# Mutating a minibinder against a DUF3330 domain-containing protein

The target was a DUF3330 domain-containing protein from Burkholderiales.

Target sequence: MTMKNKPIDVECVACEVCLKEVPKSTAIASETTDYVAYFCGLNCYEKWKNQSVKTSDQSKKSSL

Starting binder: SMRMEAYRIFMEIFPGEEELGRRLSDALRSGSRSAILSVGDEANPLYHALVYDLHRKSPGEAELVKRMYLRFLDVMVDILAELN

Folding the sequences together gives this model.
Amino acid sequence: MTMKNKPIDVECVACEVCLKEVPKSTAIASETTDYVAYFCGLNCYEKWKNQSVKTSDQSKKSSL
Amino acid sequence: SMRMEAYRIFMEIFPGEEELGRRLSDALRSGSRSAILSVGDEANPLYHALVYDLHRKSPGEAELVKRMYLRFLDVMVDILAELN
């Protein structure tokens, strides 16, 4: 009497930070202004948010 | 407090994970970055398994769990930022 459906999401997405493939149906998804970013876990999510904080100023000091 | 909020969300998502929840509480109270990240790393496969199961049975609940987990991660990131 036990029936197991296997509705496998074959579609995978790459973690924004480490590029690990995770199923899109379960991926951690964060909305940005223009797109949805996906993550595999807390560590990569933290790294990504820290990078986002630094994008507004290109105060590149001295590239000599 | 952010620590209490993170714990509350975690236990709402995973009510049966009393041991991991206790470890989360201990890690948050200790203020150890590595301990906090370690618990997050253990929670991740539990989250994926839960959403995988819910995805086909109750898409509305799967969506709710995804939103709660993202909020949990946001609180955890804020806690980690305070430790720096």

All structures and binding effects described here came from computation, not from measurement.

## N44L and K66T

In the starting design, which served as the first lead, binder Asn44 and Lys66 hydrogen-bonded to the target backbone at Cys40 and Ser25, respectively. N44L with K66T was predicted to be detrimental to binding. The candidate could not be placed reliably on the target. Leucine's side chain cannot hydrogen-bond and threonine has little reach, so both links may have broken.

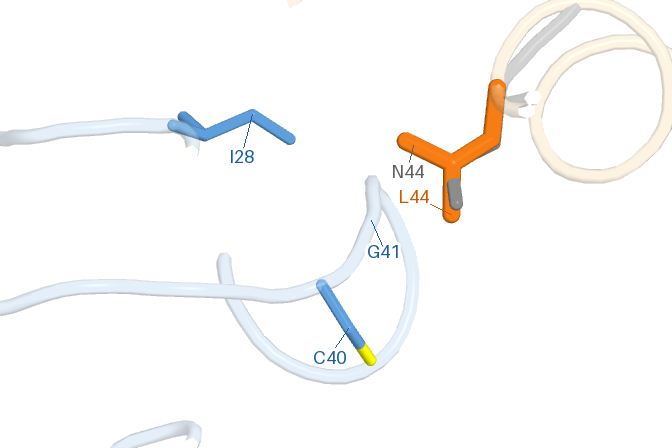
N44L laid onto the earlier pose, with the old side chain gray, the new one orange, and target Ile28, Cys40 and Gly41 blue. These views use one predicted model apiece and draw its polar contacts as dashes; the discussion ignores those that don't recur across predictions.

## H48L, V51N and L80D

The binder was changed by H48L, V51N and L80D. Its His48 had hydrogen-bonded to target Thr26, Val51 had touched the same residue, and Leu80 had rested against target Glu46. What followed was a large predicted impairment, with no dependable binding geometry. Possible causes included disrupting the fit around Thr26 and placing a negative charge beside Glu46.

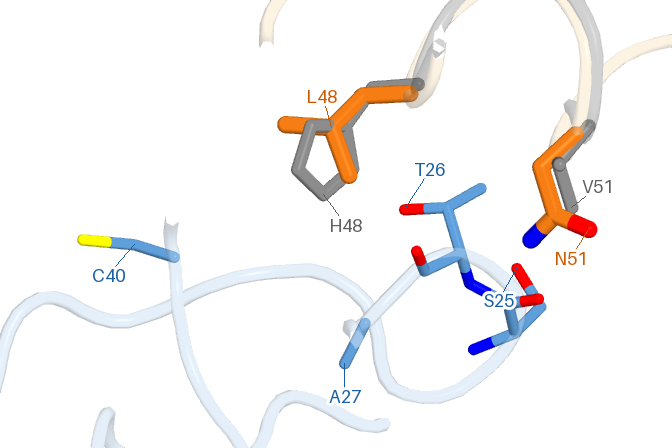
H48L and V51N on the earlier pose, with target Ser25, Thr26, Ala27 and Cys40.

## L73R and D74N

Binder Leu73 nestled among target Ile28, Leu42 and Tyr45, while binder Asp74 hydrogen-bonded to that tyrosine and formed a salt bridge with target Lys49. Carrying L73R and D74N, the binder was predicted to bind far worse than the current lead. Its placement was uncertain, but burying a charged arginine in that hydrophobic patch would probably be costly.

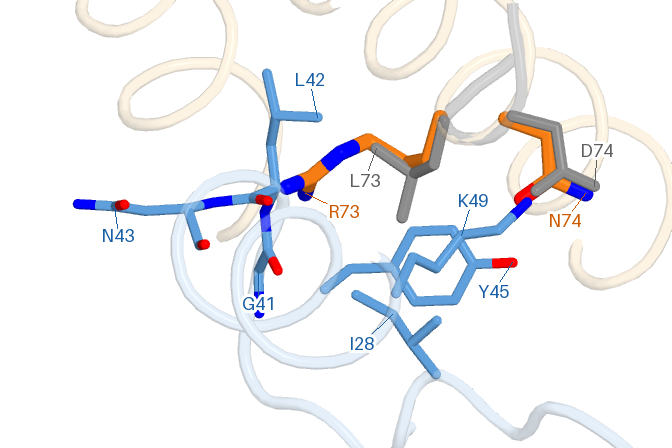
L73R and D74N on the earlier pose, with target Ile28, Leu42, Tyr45 and Lys49.

## K66S and D74E

K66S shortened the binder lysine that reached target Ser25, and D74E lengthened the aspartate that held target Tyr45 and Lys49. The pair was expected to weaken the complex. No trustworthy structure emerged, though both polar links may have depended on side-chain length.

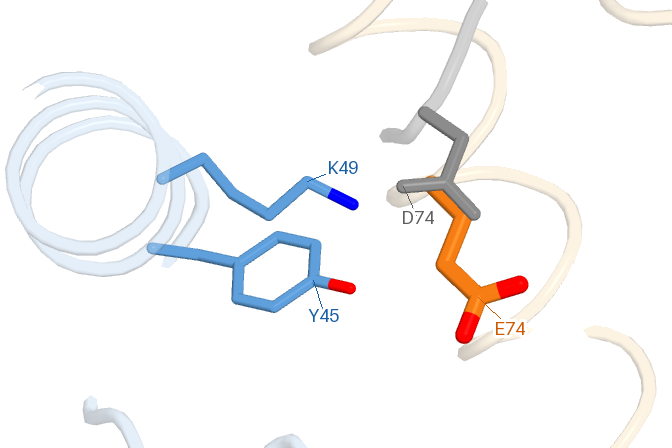
D74E beside target Tyr45 and Lys49.

## Y69L and V77K

Binder Tyr69 leaned on target Ile28, and binder Val77 on target Tyr45 and Glu46. The Y69L and V77K candidate was predicted to bind much less tightly than the current lead. Its contacts remained unresolved. Leucine may have covered Ile28 poorly, or lysine may have been too long and charged for valine's niche.

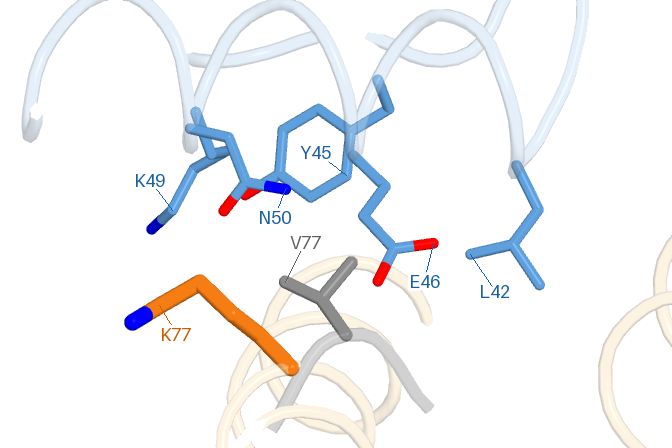
V77K among target Leu42, Tyr45, Glu46, Lys49 and Asn50.

## A49P and L50K

Binder Ala49 and Leu50, in helix 3, had no lasting contact with the target. The modelled affinity conferred by A49P and L50K roughly equalled that of the current lead, and neither was kept.

The binder shifted, so that its Asp41 bonded to the backbone of target Leu42 and Asn43, and its Leu46 met target Thr26. Meanwhile, binder Tyr47 and His48 each lost a hydrogen bond to Thr26. Gains and losses plausibly cancelled.

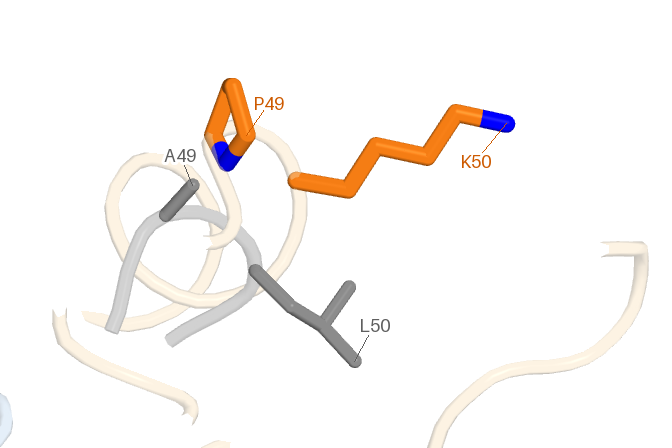
A49P and L50K, with no target residue close enough to draw.

## R56T, Y69E and V77L

Binder Arg56 touched target Pro7, Tyr69 covered target Ile28, and Val77 met target Tyr45 and Glu46. R56T, Y69E and V77L together were computed to be detrimental to binding. No clear arrangement emerged. A charge beside the nonpolar Ile28, or crowding at binder position 77, could have contributed.

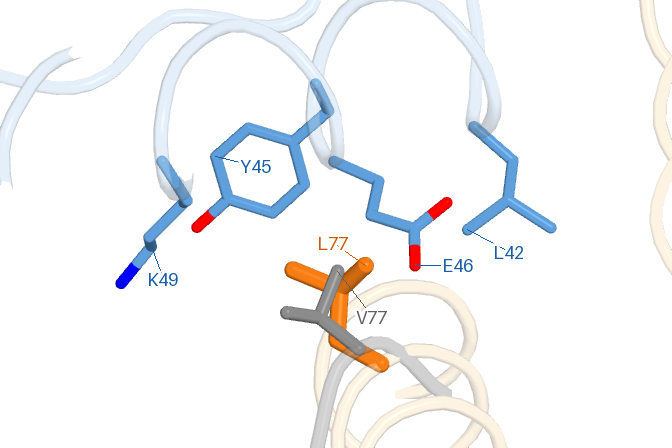
V77L with target Leu42, Tyr45, Glu46 and Lys49.

## R33Y and L37Y

R33Y and L37Y replaced a binder arginine paired with target Glu46 and a leucine lying against target Leu42. The predicted result was essentially no net effect, so the starting design remained the lead. Binder Tyr33 found no steady partner, but Tyr37 contacted target Asn43 and hydrogen-bonded to Glu46, perhaps making up for the lost salt bridge.

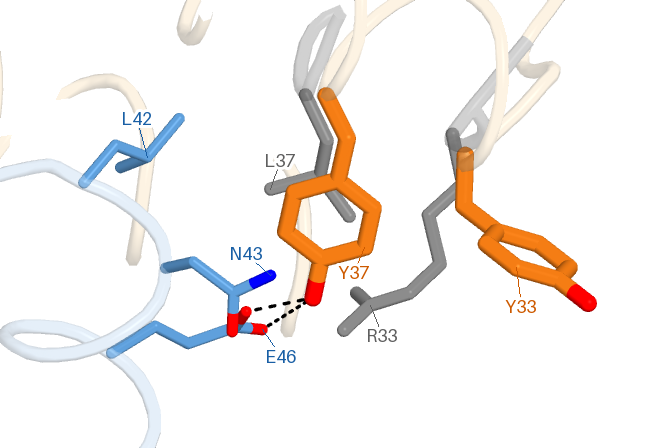
L37Y and R33Y near target Leu42, Asn43 and Glu46.

## D53Y, L70K and N84Q

Binder Leu70 rested on target Tyr45, whereas binder Asp53 and Asn84 had no steady target partners. Carrying D53Y, L70K and N84Q, the binder improved in predicted binding and became the current lead.

Its Lys70 lay against both target Ile28 and Tyr45, and its Gln84 grazed target Glu46 and Asn50, while Tyr53 stayed out of contact. Binder Tyr47 and His48 also gained packing against target Thr26 and Val22, respectively. Lysine's long hydrocarbon stem may have covered the hydrophobic patch while leaving its charge exposed, though no single mutation could be credited.

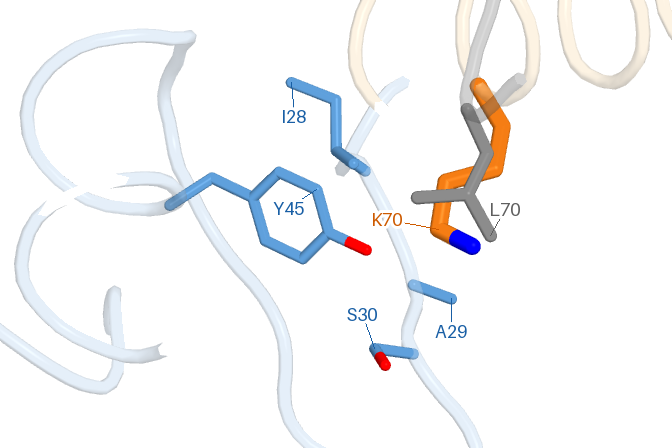
L70K beside target Ile28, Ala29, Ser30 and Tyr45.

## K70E and L80S

K70E reversed the charge of the binder residue spanning target Ile28 and Tyr45, and L80S shrank the leucine against target Glu46. Together they were expected to weaken the complex. The binder shifted, and although its Ser80 hydrogen-bonded to Glu46, its Glu70 disengaged and its Tyr47 released target Thr26. Losing nonpolar surface at both positions may have loosened the fit.

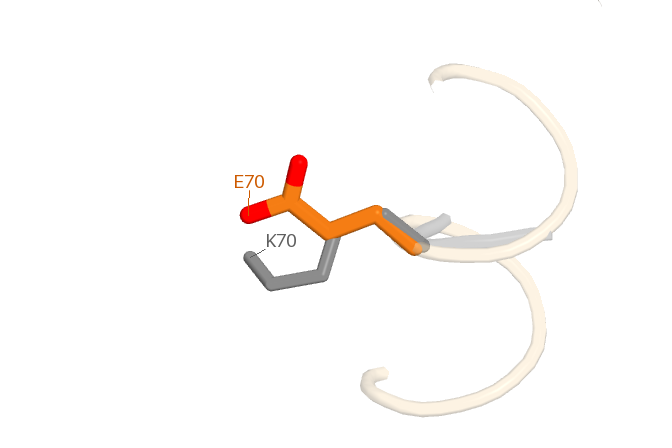
K70E with the old binder laid onto the new pose and no target residue near enough to draw.

## V51L, Y69M and V77D

Binder Val51 touched target Thr26, Tyr69 touched target Ile28, and Val77 sat among target Tyr45, Glu46 and Lys49. The candidate with V51L, Y69M and V77D was predicted to bind far less tightly than the current lead. It settled into no reliable position. An aspartate beside the negative Glu46 was a plausible culprit, although the other mutations may also have hurt.

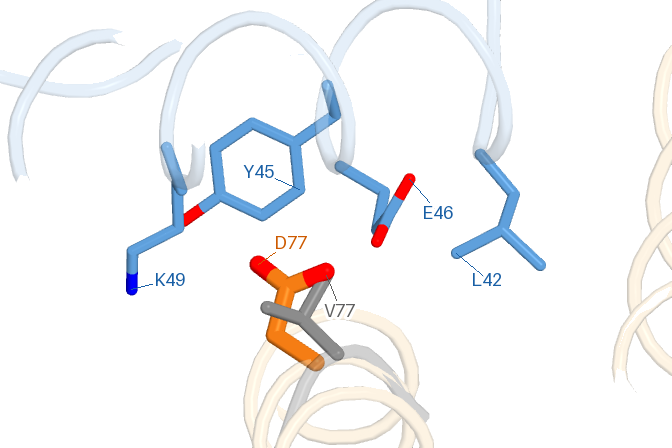
V77D on the earlier pose, with target Leu42, Tyr45, Glu46 and Lys49.

## Y47T and K70L

Binder Tyr47 hydrogen-bonded to the backbone of target Thr26, while Lys70 spanned target Ile28 and Tyr45. The computed affinity conferred by Y47T and K70L trailed that of the current lead. Binder Thr47, probably too short, lost contact, and Leu70 reached only Tyr45. New bonds from binder Asp41 to the target backbone apparently did not compensate.

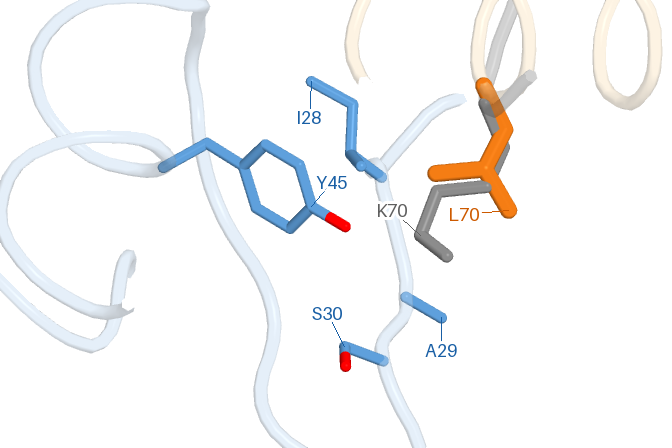
K70L near target Ile28, Ala29, Ser30 and Tyr45.

## L37K, K70A and D74N

Binder Leu37 met target Leu42, Lys70 covered target Ile28 and Tyr45, and Asp74 hydrogen-bonded to that tyrosine. Relative to the current lead, L37K, K70A and D74N were predicted to harm binding. The geometry was uncertain, but a charge beside Leu42 and a small alanine at position 70 could both have eroded hydrophobic packing.

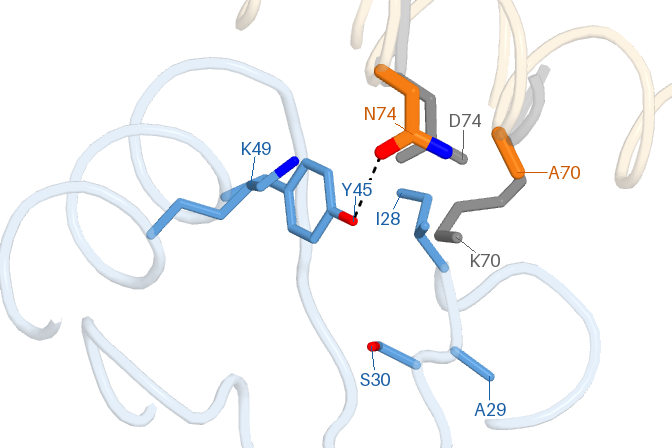
K70A and D74N with target Ile28, Tyr45 and Lys49.

## I36L, L37V and K70R

The binder was changed by I36L, L37V and K70R. Its Ile36 had brushed target Leu42, Leu37 had pressed against the same residue, and Lys70 had lain across target Ile28 and Tyr45. What followed was impaired predicted binding.

Binder Leu36 still only brushed Leu42, Val37 met target Asn43 instead, Arg70 made no lasting contact, and Tyr47 lost target Thr26. Positive charge alone was apparently not enough to preserve lysine's fit.

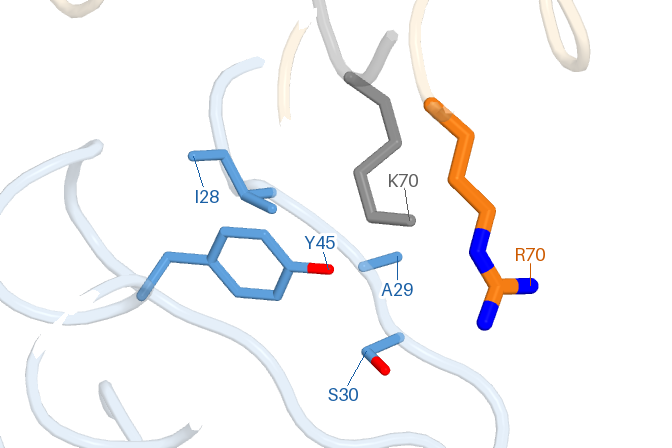
K70R with target Ile28, Ala29, Ser30 and Tyr45.

## Y69M, K70M and M76L

Binder Tyr69 and Lys70 shared target Ile28, Lys70 also touched target Tyr45, and Met76 lay on target Leu42. Carrying Y69M, K70M and M76L, the binder was impaired in modelled binding. It shifted, with its Leu76 still on Leu42 but its Met69 disengaged and its Met70 against target Ser30. Reduced coverage of Ile28, along with binder Tyr47 leaving target Thr26, may explain the decline.

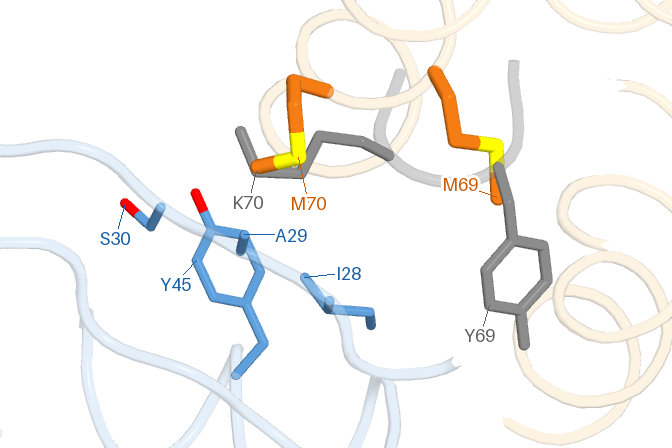
K70M and Y69M near target Ile28, Ala29, Ser30 and Tyr45.

## K70A, D74P and V77I

K70A, D74P and V77I altered successive turns of binder helix 4, where each old residue touched target Tyr45. The combination was expected to weaken the complex greatly. No convincing bound structure appeared. Proline lacks the backbone hydrogen that helices rely on, so it may have distorted this helix as well as removing the bond to Tyr45.

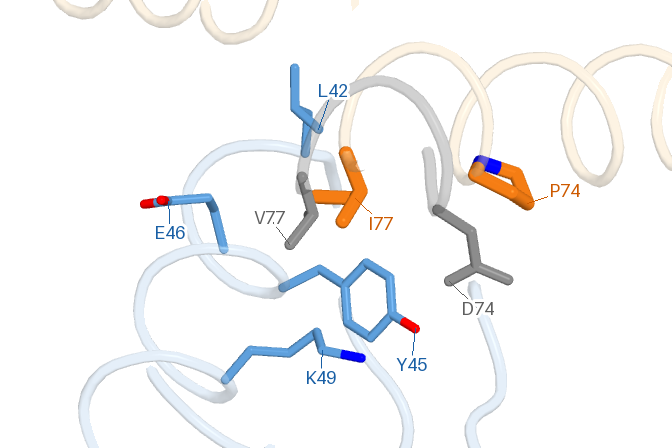
V77I and D74P beside target Leu42, Tyr45, Glu46 and Lys49.

## N44D and A49P

In the current lead, binder Asn44 rested against target Gly41, and Ala49 had no steady target contact. The N44D and A49P candidate was predicted to bind far more tightly, and both mutations were carried forward.

Binder Asp44 kept the Gly41 contact and added a hydrogen bond to the backbone of target Leu42. A carboxylate is a good acceptor for an exposed backbone NH, particularly near the start of a helix. Binder Pro49 stayed out of contact and had appeared earlier in a neutral pair, making Asp44 the likelier contributor, though it was never tested alone.

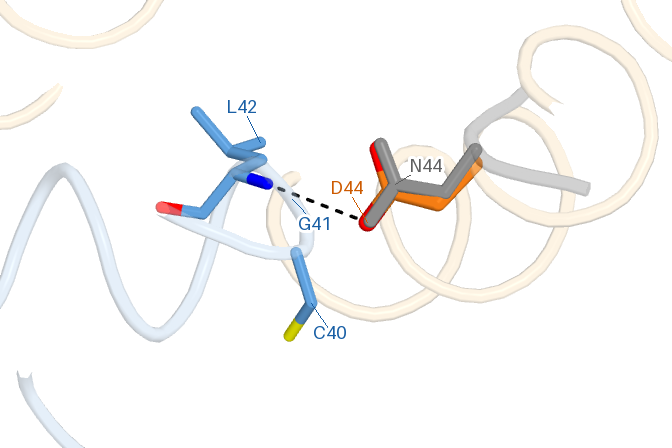
N44D with target Cys40, Gly41 and Leu42.

## D44N and K70L

D44N and K70L restored two starting residues, replacing the binder aspartate bonded to target Leu42 and the lysine across target Ile28 and Tyr45. The predicted affinity fell far short of the current lead's. Binder Asn44 lacked the backbone bond and Leu70 missed Ile28. Those losses seemingly outweighed new links from binder Asp41 to target Asn43 and from binder Asp74 to target Lys49, even with Pro49 retained.

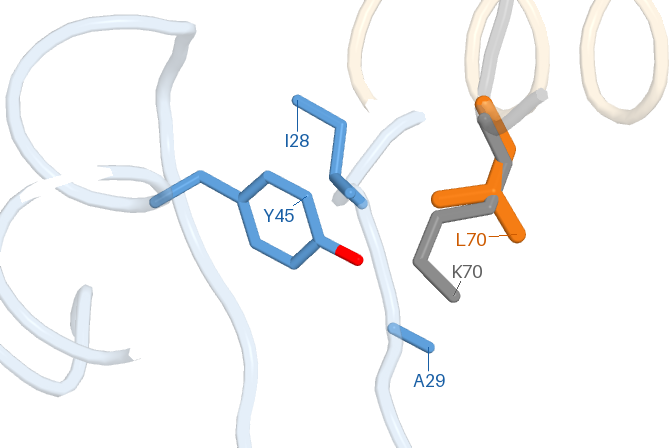
K70L beside target Ile28, Ala29 and Tyr45.

## P45Y and K57R

Binder Pro45 and Lys57 sat in helix 3 without steadily touching the target. P45Y with K57R was predicted to be beneficial, and this candidate became the current lead. Neither new residue engaged the target, and binder His48 lost its contact with target Val22, so the contacts did not explain the gain. Removing a proline might have steadied the helix.

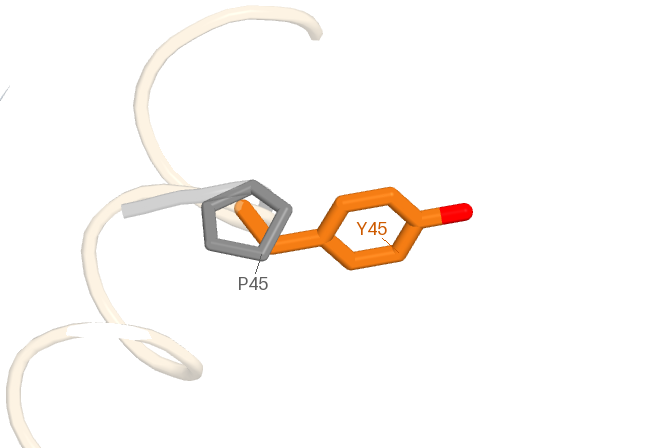
P45Y in the binder, with no target residue close enough to draw.

## The final design

That last candidate was the best overall, with far better predicted binding than the start. It carried N44D, P45Y, A49P, D53Y, K57R, L70K and N84Q, and its interface was modelled with confidence.

Final binder: SMRMEAYRIFMEIFPGEEELGRRLSDALRSGSRSAILSVGDEADYLYHPLVYYLHRRSPGEAELVKRMYKRFLDVMVDILAELQ

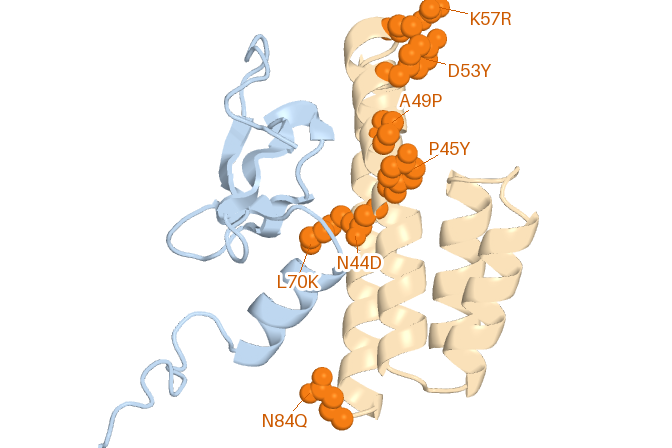
The whole final complex, with the target pale blue, the binder pale orange and the mutated side chains as orange spheres.

## What this target wants from a binder

The predictions favored nonpolar coverage of target Ile28, Leu42 and Tyr45. Binder Tyr69, Leu73, Met76, Val77 and Leu80 supplied it from helix 4, helped by Leu37 from helix 3. At binder position 70, only lysine was seen to span both Ile28 and Tyr45. Every candidate that replaced it fared worse, although each also carried other mutations.

Around that patch, the predictions favored well-placed polar groups, especially those facing the target backbone. Binder Asp44 bonded to the backbone of target Leu42, Tyr47 to that of Thr26, His48 to that of Cys40, and Lys66 to that of Ser25. Binder Asp74 held the side chain of target Tyr45, while binder Arg33 and Gln84 engaged target Glu46.

The predictions disfavored combinations that put charges at binder positions 73, 77 or 80, placed proline at 74, or removed the aromatic rings at 47 or 69. Even conservative sets of swaps could lower predicted binding, which suggests that this target needs side chains of suitable length and shape as well as suitable chemistry.